Scientist: The target is a bacterial L-fucose mutarotase: MQQYALTLDLKDDPQLIVEYEHYHQQVWPEVLAAIRHVGVLEMKIFRTGNRMFMLMETSDDYDPQRAAEYFQSDAKSQQWEKLMDKFQQRIVGAPADVKWVAMDCCFQLSGQ

The starting design is a 71-residue minibinder: NSSSSSGGILGIFSALATLLSLIRAAANNNSDDDADDALRARVEEVARYMIPVHRRYLMRKLRRALRRKRQ

Predicted starting complex, target first:
């Protein structure tokens, strides 16, 4: 099992933040199925203000090629992603191709 | 490409898919050295912001694609 951390901001608008959270209380079944199909075992999103943090866990046999091919062909996943553009604000300095920015682990107790 | 603007919980995978598509096109195209340099720079910059498994995979595919064109 592999663990990854990512960050992204929401637009700092209270109504948009509430609406974003409402969508994530009932994520479309096809989107949930896509996440599980590509080998994501767990995904948690945390928020404070307009700042978000994602913890994502994948299987050891997770295959980037298979994941990319699946999401390129999955219309519901693409519709979900387009909907989410309404709410999200890019991390300052990140290139246009990236919204969720991967975070480096800078401290781990168990490796002491 | 309008799919590259997506940023929901699945945006991690769409960014990967977009860059892989560009690499595949470069492997199949008669591009010049300036275009190949621009692609390398773009992939290297974007990969720094991606999860490690995606970054390693993209960089491997990029190196292989550009080597094939020099045959």
């Amino acid at each position: 099992m592999q663990q990854y951390a990512l960050t992204l901001d929401l637009k700092d608008d209270p109504q948009l933040i509430v609406e974003y959270e409402h969508y994530h209380q009932q994520v479309w079944p096809e989107v949930l199925a896509a996440i599980r199909h590509v080998g994501v075992l767990e995904m948690k999103i945390f928020r404070t203000g307009n700042r978000m943090f994602m913890l994502m866990e994948t299987s050891d046999d997770y295959d980037p090629q298979r994941a990319a091919e699946y999401f390129q062909s999955d219309a519901k996943s693409q519709q979900w992603e387009k909907l989410m553009d309404k709410f999200q604000q890019r991390i300052v300095g990140a290139p246009a191709d990236v919204k969720w920015v991967a975070m480096d682990c800078c401290f781990q107790l168990s490796g002491q | 490409n309008s799919s590259s603007s997506s940023g929901g919980i699945l945006g991690i995978f769409s960014a990967l898919a977009t860059l892989l598509s560009l690499i595949r096109a470069a492997a199949n195209n008669n591009s010049d050295d300036d275009a190949d340099d621009a692609l390398r720079a773009r992939v290297e910059e974007v990969a720094r912001y991606m999860i490690p498994v995606h970054r390693r995979y993209l960089m491997r595919k990029l190196r292989r694609a550009l080597r094939r064109k020099r045959q």

Where do they meet?

Colleague: The binder's opening loop and first helix sit against a largely hydrophobic site including target I35, M56, F71 and W100, with backbone hydrogen bonds to target E81. Its second helix meets target P95 to V101, and its third meets target Y4, Y62 and P64. All structures and effects here are computed, not measured by experiment.

Scientist: What do the binder edits I51P, V53P and A65Y do?

Colleague: Together they are predicted to impair binding. Position 51 keeps target L6 but loses Y4, while 53 keeps Y4 but loses Y62 and P64. Position 65 makes no lasting contact either way. Reduced hydrophobic coverage may be responsible.

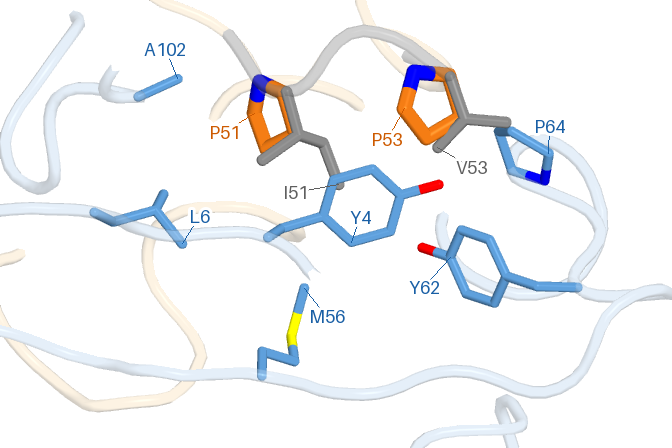
I51P and V53P near target Y4, L6, Y62 and P64, with old side chains gray, new ones orange and target residues blue. The close-ups each come from a single predicted structure, whose polar contacts are dashed; the description keeps to bonds found in a majority of the models.

Scientist: And V53P with S14I?

Colleague: That pair is predicted to bind more tightly and becomes the parent, the design that edits build on. Serine 14 had no stable contact, whereas isoleucine reaches target F71, Q78 and E81. Proline 53 again keeps only target Y4, so the added nonpolar surface on the first helix is the likelier benefit, though neither edit is isolated.

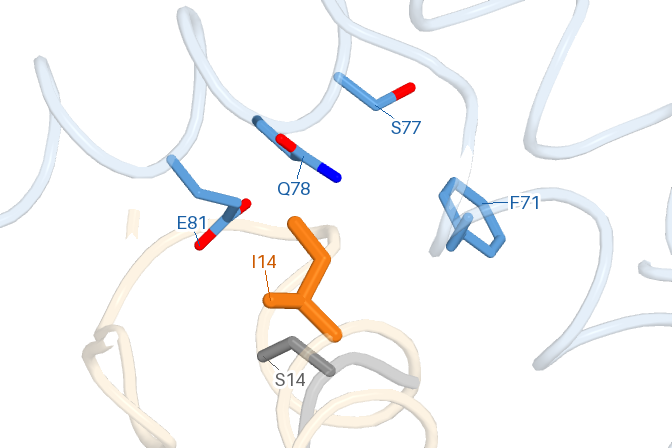
S14I beside target F71, Q78 and E81.

Scientist: What about G11S, A17P and R24Q?

Colleague: This step is computed to be unfavorable. Serine 11 adds contact with target K99, and position 24 loses a faint touch with target Q72. Proline 17 stays against target A68 and Q72 but loses the backbone hydrogen bond to Q72. Lacking an amide hydrogen, it may also disturb the helix.

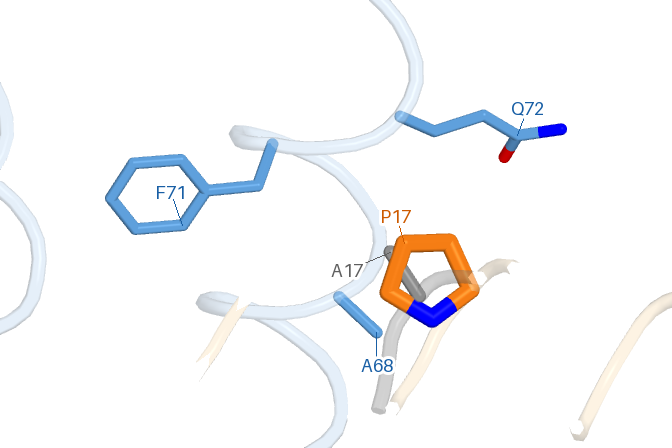
A17P beside target A68, F71 and Q72.

Scientist: Suppose we make I14V, R24H and E45F.

Colleague: The design is predicted to bind more weakly. Valine 14, a carbon shorter, retains target E81 but loses F71 and Q78, supporting the idea that isoleucine's reach matters. Histidine 24 finds no partner, and phenylalanine 45 meets target P95 just as glutamate did.

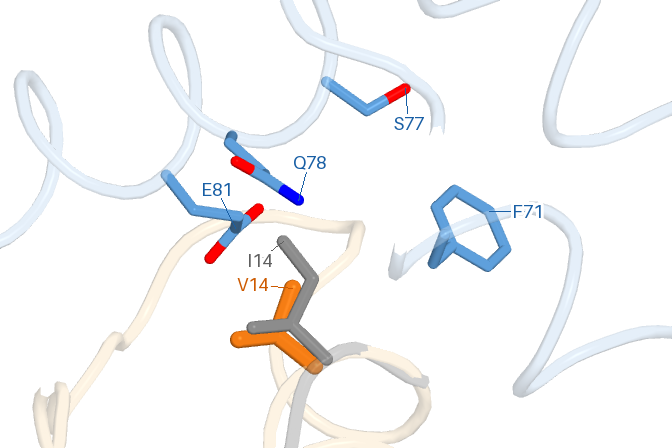
I14V beside target F71, Q78 and E81.

Scientist: How do S5D, G8Y and R24Q fare?

Colleague: They are predicted to impair binding. Aspartate 5 leaves target D97 for Y23 and Q26. Tyrosine 8 reaches target Y20, H24 and I45, but both it and binder I9 lose backbone hydrogen bonds to target E81. Glutamine 24 bonds to target Q72, yet the new contacts apparently cannot offset a displaced loop.

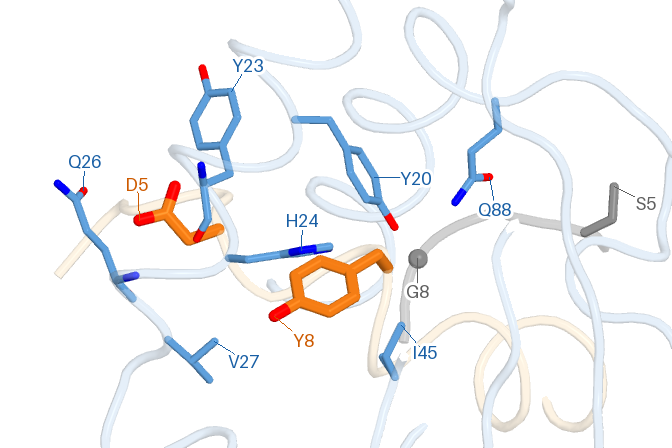
G8Y and S5D with target Y20, Y23, H24, Q26 and I45.

Scientist: What happens with S5W and A17M?

Colleague: The pair is computed to be unfavorable. Tryptophan 5 trades serine's hydrogen bond to the target D97 backbone for a backbone bond to K99. Methionine 17 still touches target Q72 but loses that hydrogen bond and the A68 contact, perhaps because the space suits something smaller.

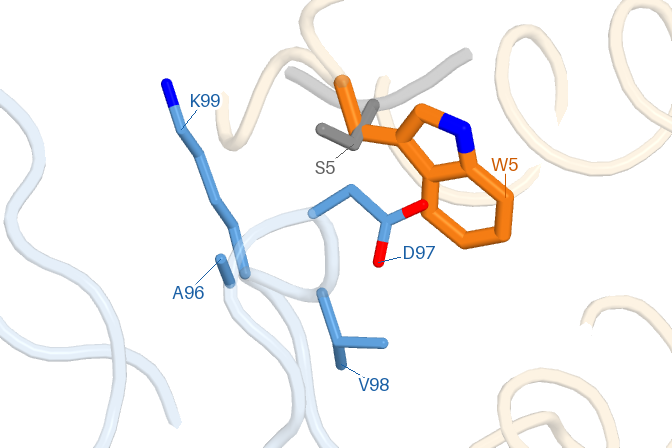
S5W beside target D97 and K99.

Scientist: And F13L with H54M?

Colleague: That design is predicted to bind far more weakly, and it cannot be placed reliably on the target. In the parent, F13 nestles among target V38, V40, M56, Y62 and F71, while H54 hydrogen-bonds to target Y62 and rests against P64. Either ring could be an anchor, but their shares cannot be separated.

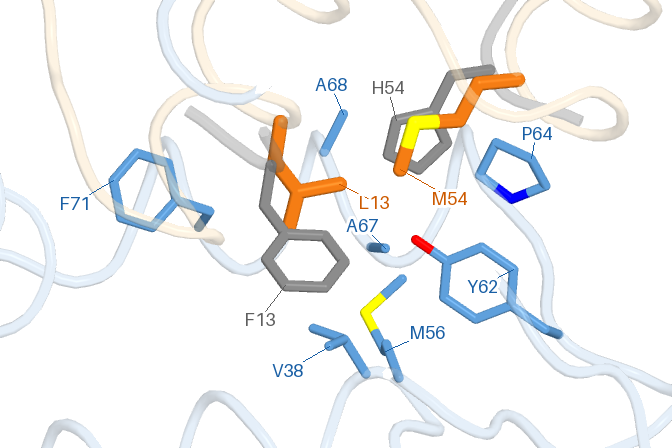
F13L and H54M with target V38, M56, Y62, P64 and F71.

Scientist: What do G7E, L10Q and P52S do?

Colleague: They are predicted to impair binding severely. Glutamate 7 brings a negative charge close to target E81. Glutamine 10 bonds to the target S77 backbone but gives up leucine's contacts with V31 and I35. Serine 52 only grazes target Y4, where proline rested. Charge repulsion and lost hydrophobic burial plausibly both contribute.

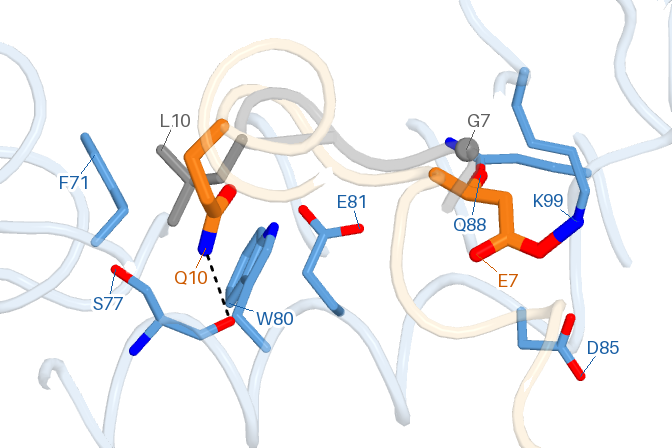
G7E and L10Q with target F71, S77, W80 and E81.

Scientist: How about I9W and G11A?

Colleague: Together they are computed to be unfavorable. Tryptophan 9 gains target H24, V27 and M54 but loses V31 and its backbone bond to E81. Alanine 11 adds contact with target E81 and K99. Binder S6 also loses its hydrogen bonds to E81, so the extra bulk may be shifting the loop.

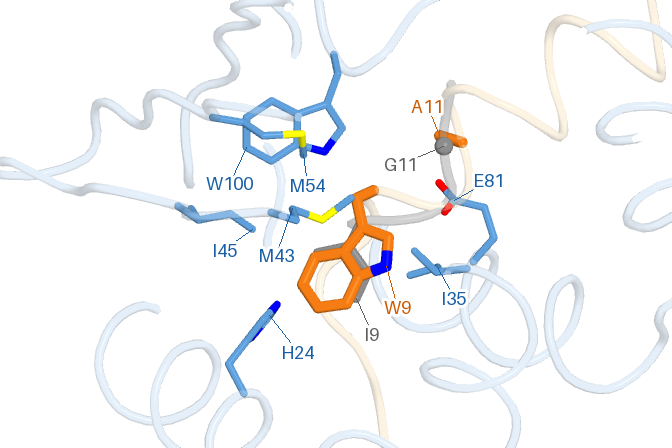
I9W and G11A with target H24, I35, M54 and E81.

Scientist: And E45L with P53F?

Colleague: This version is predicted to bind more weakly. Leucine 45 keeps the contact with target P95, and phenylalanine 53 exchanges target Y4 for Y62 and P64. Farther away, binder I12 loses target W100 and binder I14 loses target F71 and Q78, suggesting that the first helix sits less well.

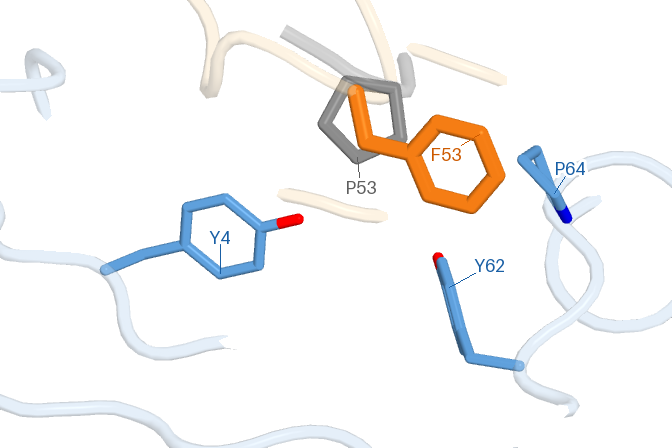
P53F near target Y4, Y62 and P64.

Scientist: What comes of S3L, S5G and S6G?

Colleague: They are predicted to improve binding, and all three carry forward into the new parent. Position 3, previously unengaged, lies against target D97 and makes backbone hydrogen bonds to D97 and K99. Glycine 5 swaps target D97 for backbone bonds to D85 and K99. Glycine 6 bonds to target E81 through its backbone, replacing serine's bonds there. Binder S2 now meets target A96, and binder S4 bonds to D85. Glycine's flexibility may let the loop settle closer, although no single edit can take the credit.

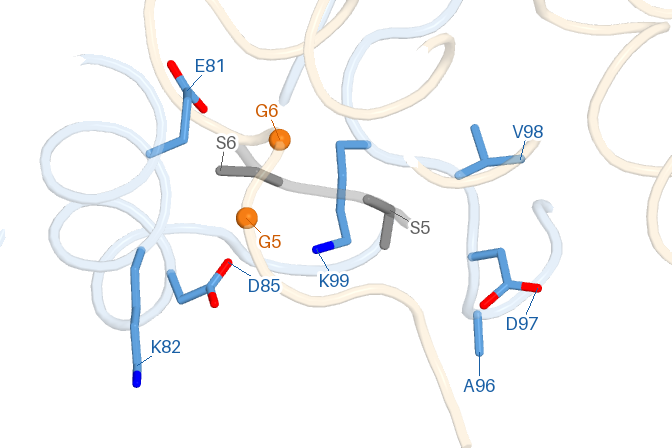
S5G and S6G with target E81, D85, D97 and K99.

Scientist: What about Y49K and I51V?

Colleague: The pair is computed to be unfavorable. Lysine 49 keeps tyrosine's partners, target P95, V98, V101 and A102, and valine 51 keeps target Y4 and L6. Those contacts don't explain the result, though binder residues 2 to 4 lose some of their hold.

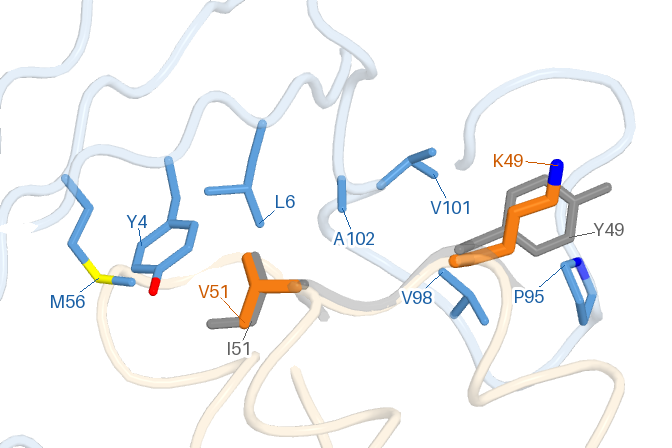
Y49K and I51V with target Y4, L6, P95, V98 and V101.

Scientist: And I12V, F13M and Y49L?

Colleague: These are predicted to impair binding. Valine 12 keeps target W100 but loses M56. Methionine 13 keeps target Y62 and F71 but loses V38, V40 and M56, so it seems to fill the pocket less completely than phenylalanine. Leucine 49 retains tyrosine's partners.

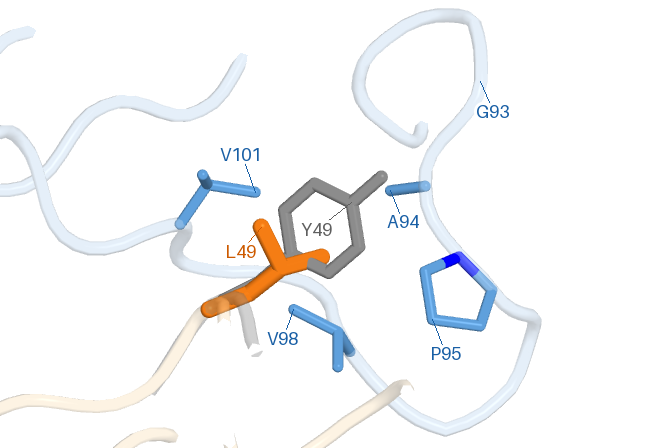
Y49L beside target P95, V98 and V101.

Scientist: What do S31V and E45R change?

Colleague: They are computed to be about neutral, and the parent stays. Position 31 has no persistent contact before or after, and arginine 45 merely brushes target P95, which glutamate leaned on. Tolerance of a charge reversal suggests that position 45 is peripheral.

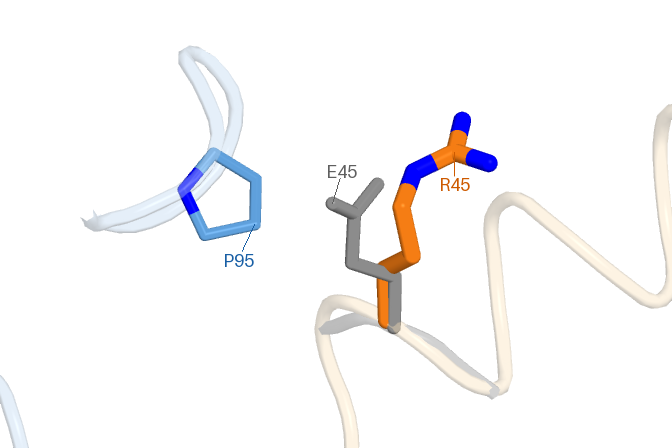
E45R near target P95.

Scientist: How do G7N and L10M fare?

Colleague: The design is predicted to bind much more weakly. Asparagine 7 keeps the backbone bond to target E81 and adds a hydrogen bond to D85. Methionine 10 keeps most of leucine's partners but loses target W80. Meanwhile binder L3 loses its backbone bonds to target D97 and K99, so a side chain at 7 may unsettle the loop.

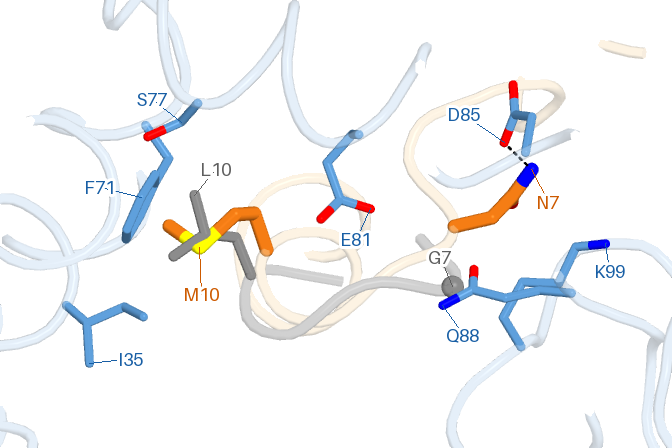
G7N and L10M with target I35, F71, E81, D85 and K99.

Scientist: And S2A with G8Y?

Colleague: That step is computed to be strongly unfavorable. Alanine 2 leaves target A96 and only skims W28. Tyrosine 8 reaches target Y20 and hydrogen-bonds to H24, but again loses the backbone bond to E81, and binder L3 detaches from target D97 and K99. Both designs containing G8Y suggest that the ring's contacts cost the loop its arrangement.

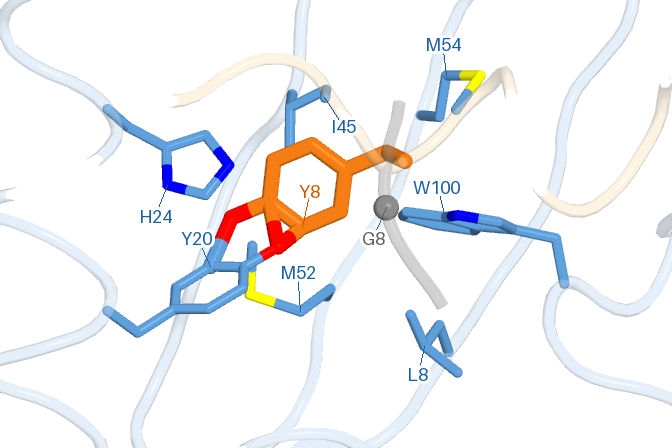
G8Y among target Y20, H24 and W100.

Scientist: What about I12V with R24K?

Colleague: Binding is predicted to be essentially unchanged, so the parent is kept. Valine 12 holds target W100 and exchanges M56 for L6. Lysine 24, like arginine, hardly reaches target Q72. This hints that the earlier loss with I12V owed more to F13M or Y49L.

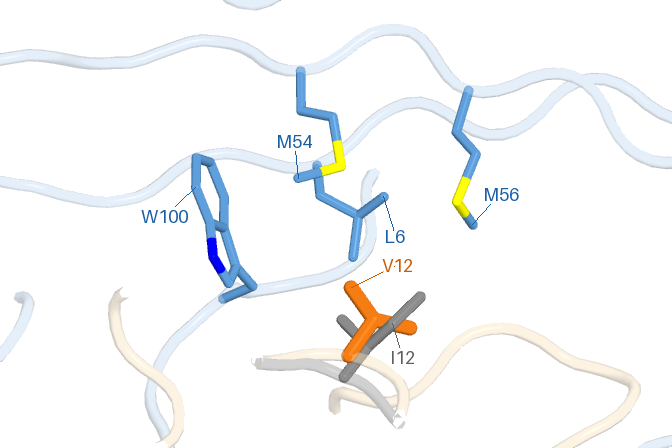
I12V with target L6, M56 and W100.

Scientist: Suppose we make V46Y and Y49L.

Colleague: They are predicted to impair binding. Tyrosine 46 keeps target D97 and V98 and adds a hydrogen bond to the K99 backbone, while binder L3 loses its own bond to K99, possibly through competition. Leucine 49 loses target P95 this time.

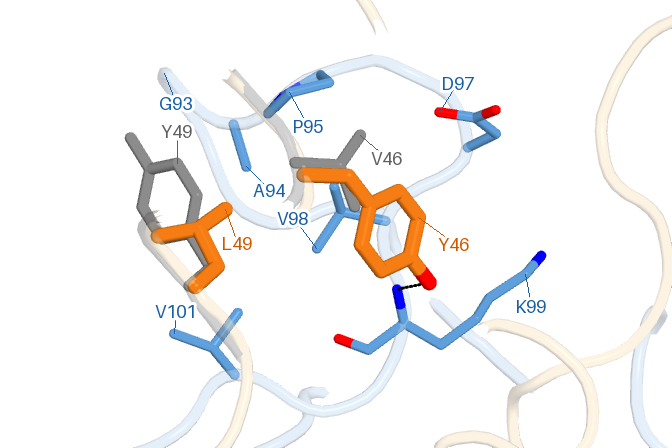
V46Y and Y49L with target P95, D97, V98 and K99.

Scientist: And S2A with Y49D?

Colleague: This design is predicted to bind more weakly. Alanine 2 loses target A96. Aspartate 49 keeps target V101 and the backbone pairing with A102 but loses P95 and V98. A short, charged side chain probably covers that nonpolar patch poorly.

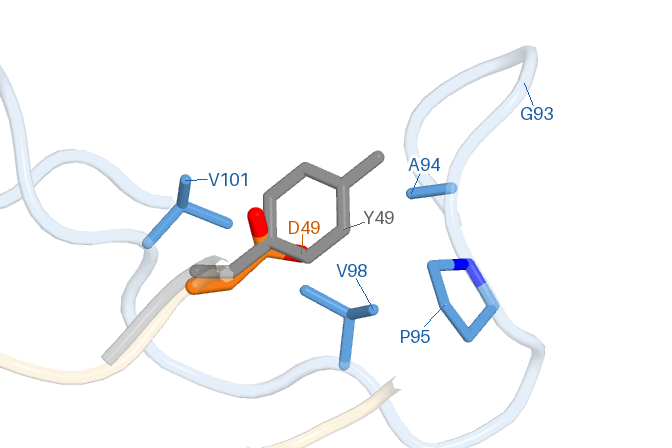
Y49D beside target P95, V98 and V101.

Scientist: Which design comes out best overall?

Colleague: The one carrying S3L, S5G, S6G, S14I and V53P, predicted to bind far more tightly than the start, with a confidently modelled interface: NSLSGGGGILGIFIALATLLSLIRAAANNNSDDDADDALRARVEEVARYMIPPHRRYLMRKLRRALRRKRQ

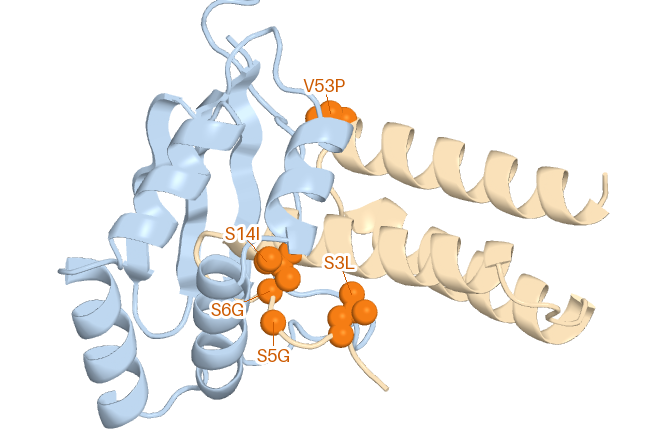
The final complex, with the target pale blue, the binder pale orange and side chains that differ from the start as orange spheres.

Scientist: So what does this target want from a binder?

Colleague: The predictions favor a flexible loop, with glycines at binder positions 5 to 8 offering backbone hydrogen bonds to target E81, D85, K99 and W100, and leucine at 3 beside D97. They favor binder I9 and L10 against target V31 and I35, an aromatic F13 in the pocket by target M56 and F71, I14 reaching target F71, and a small residue at 17. Farther along, they favor keeping binder Y49 over target P95, V98 and V101, and binder H54 bonded to target Y62. Binder position 12 tolerates valine, and 24, 31 and 45 appear permissive.

Since the edits come in groups, individual preferences remain inferences. The predictions disfavor side chains at 7 and 8, negative charge near target E81, extra bulk at 9, and polar replacements at 10 or 49. Above all, they disfavor new side-chain contacts that come at the expense of the loop's backbone hydrogen bonds.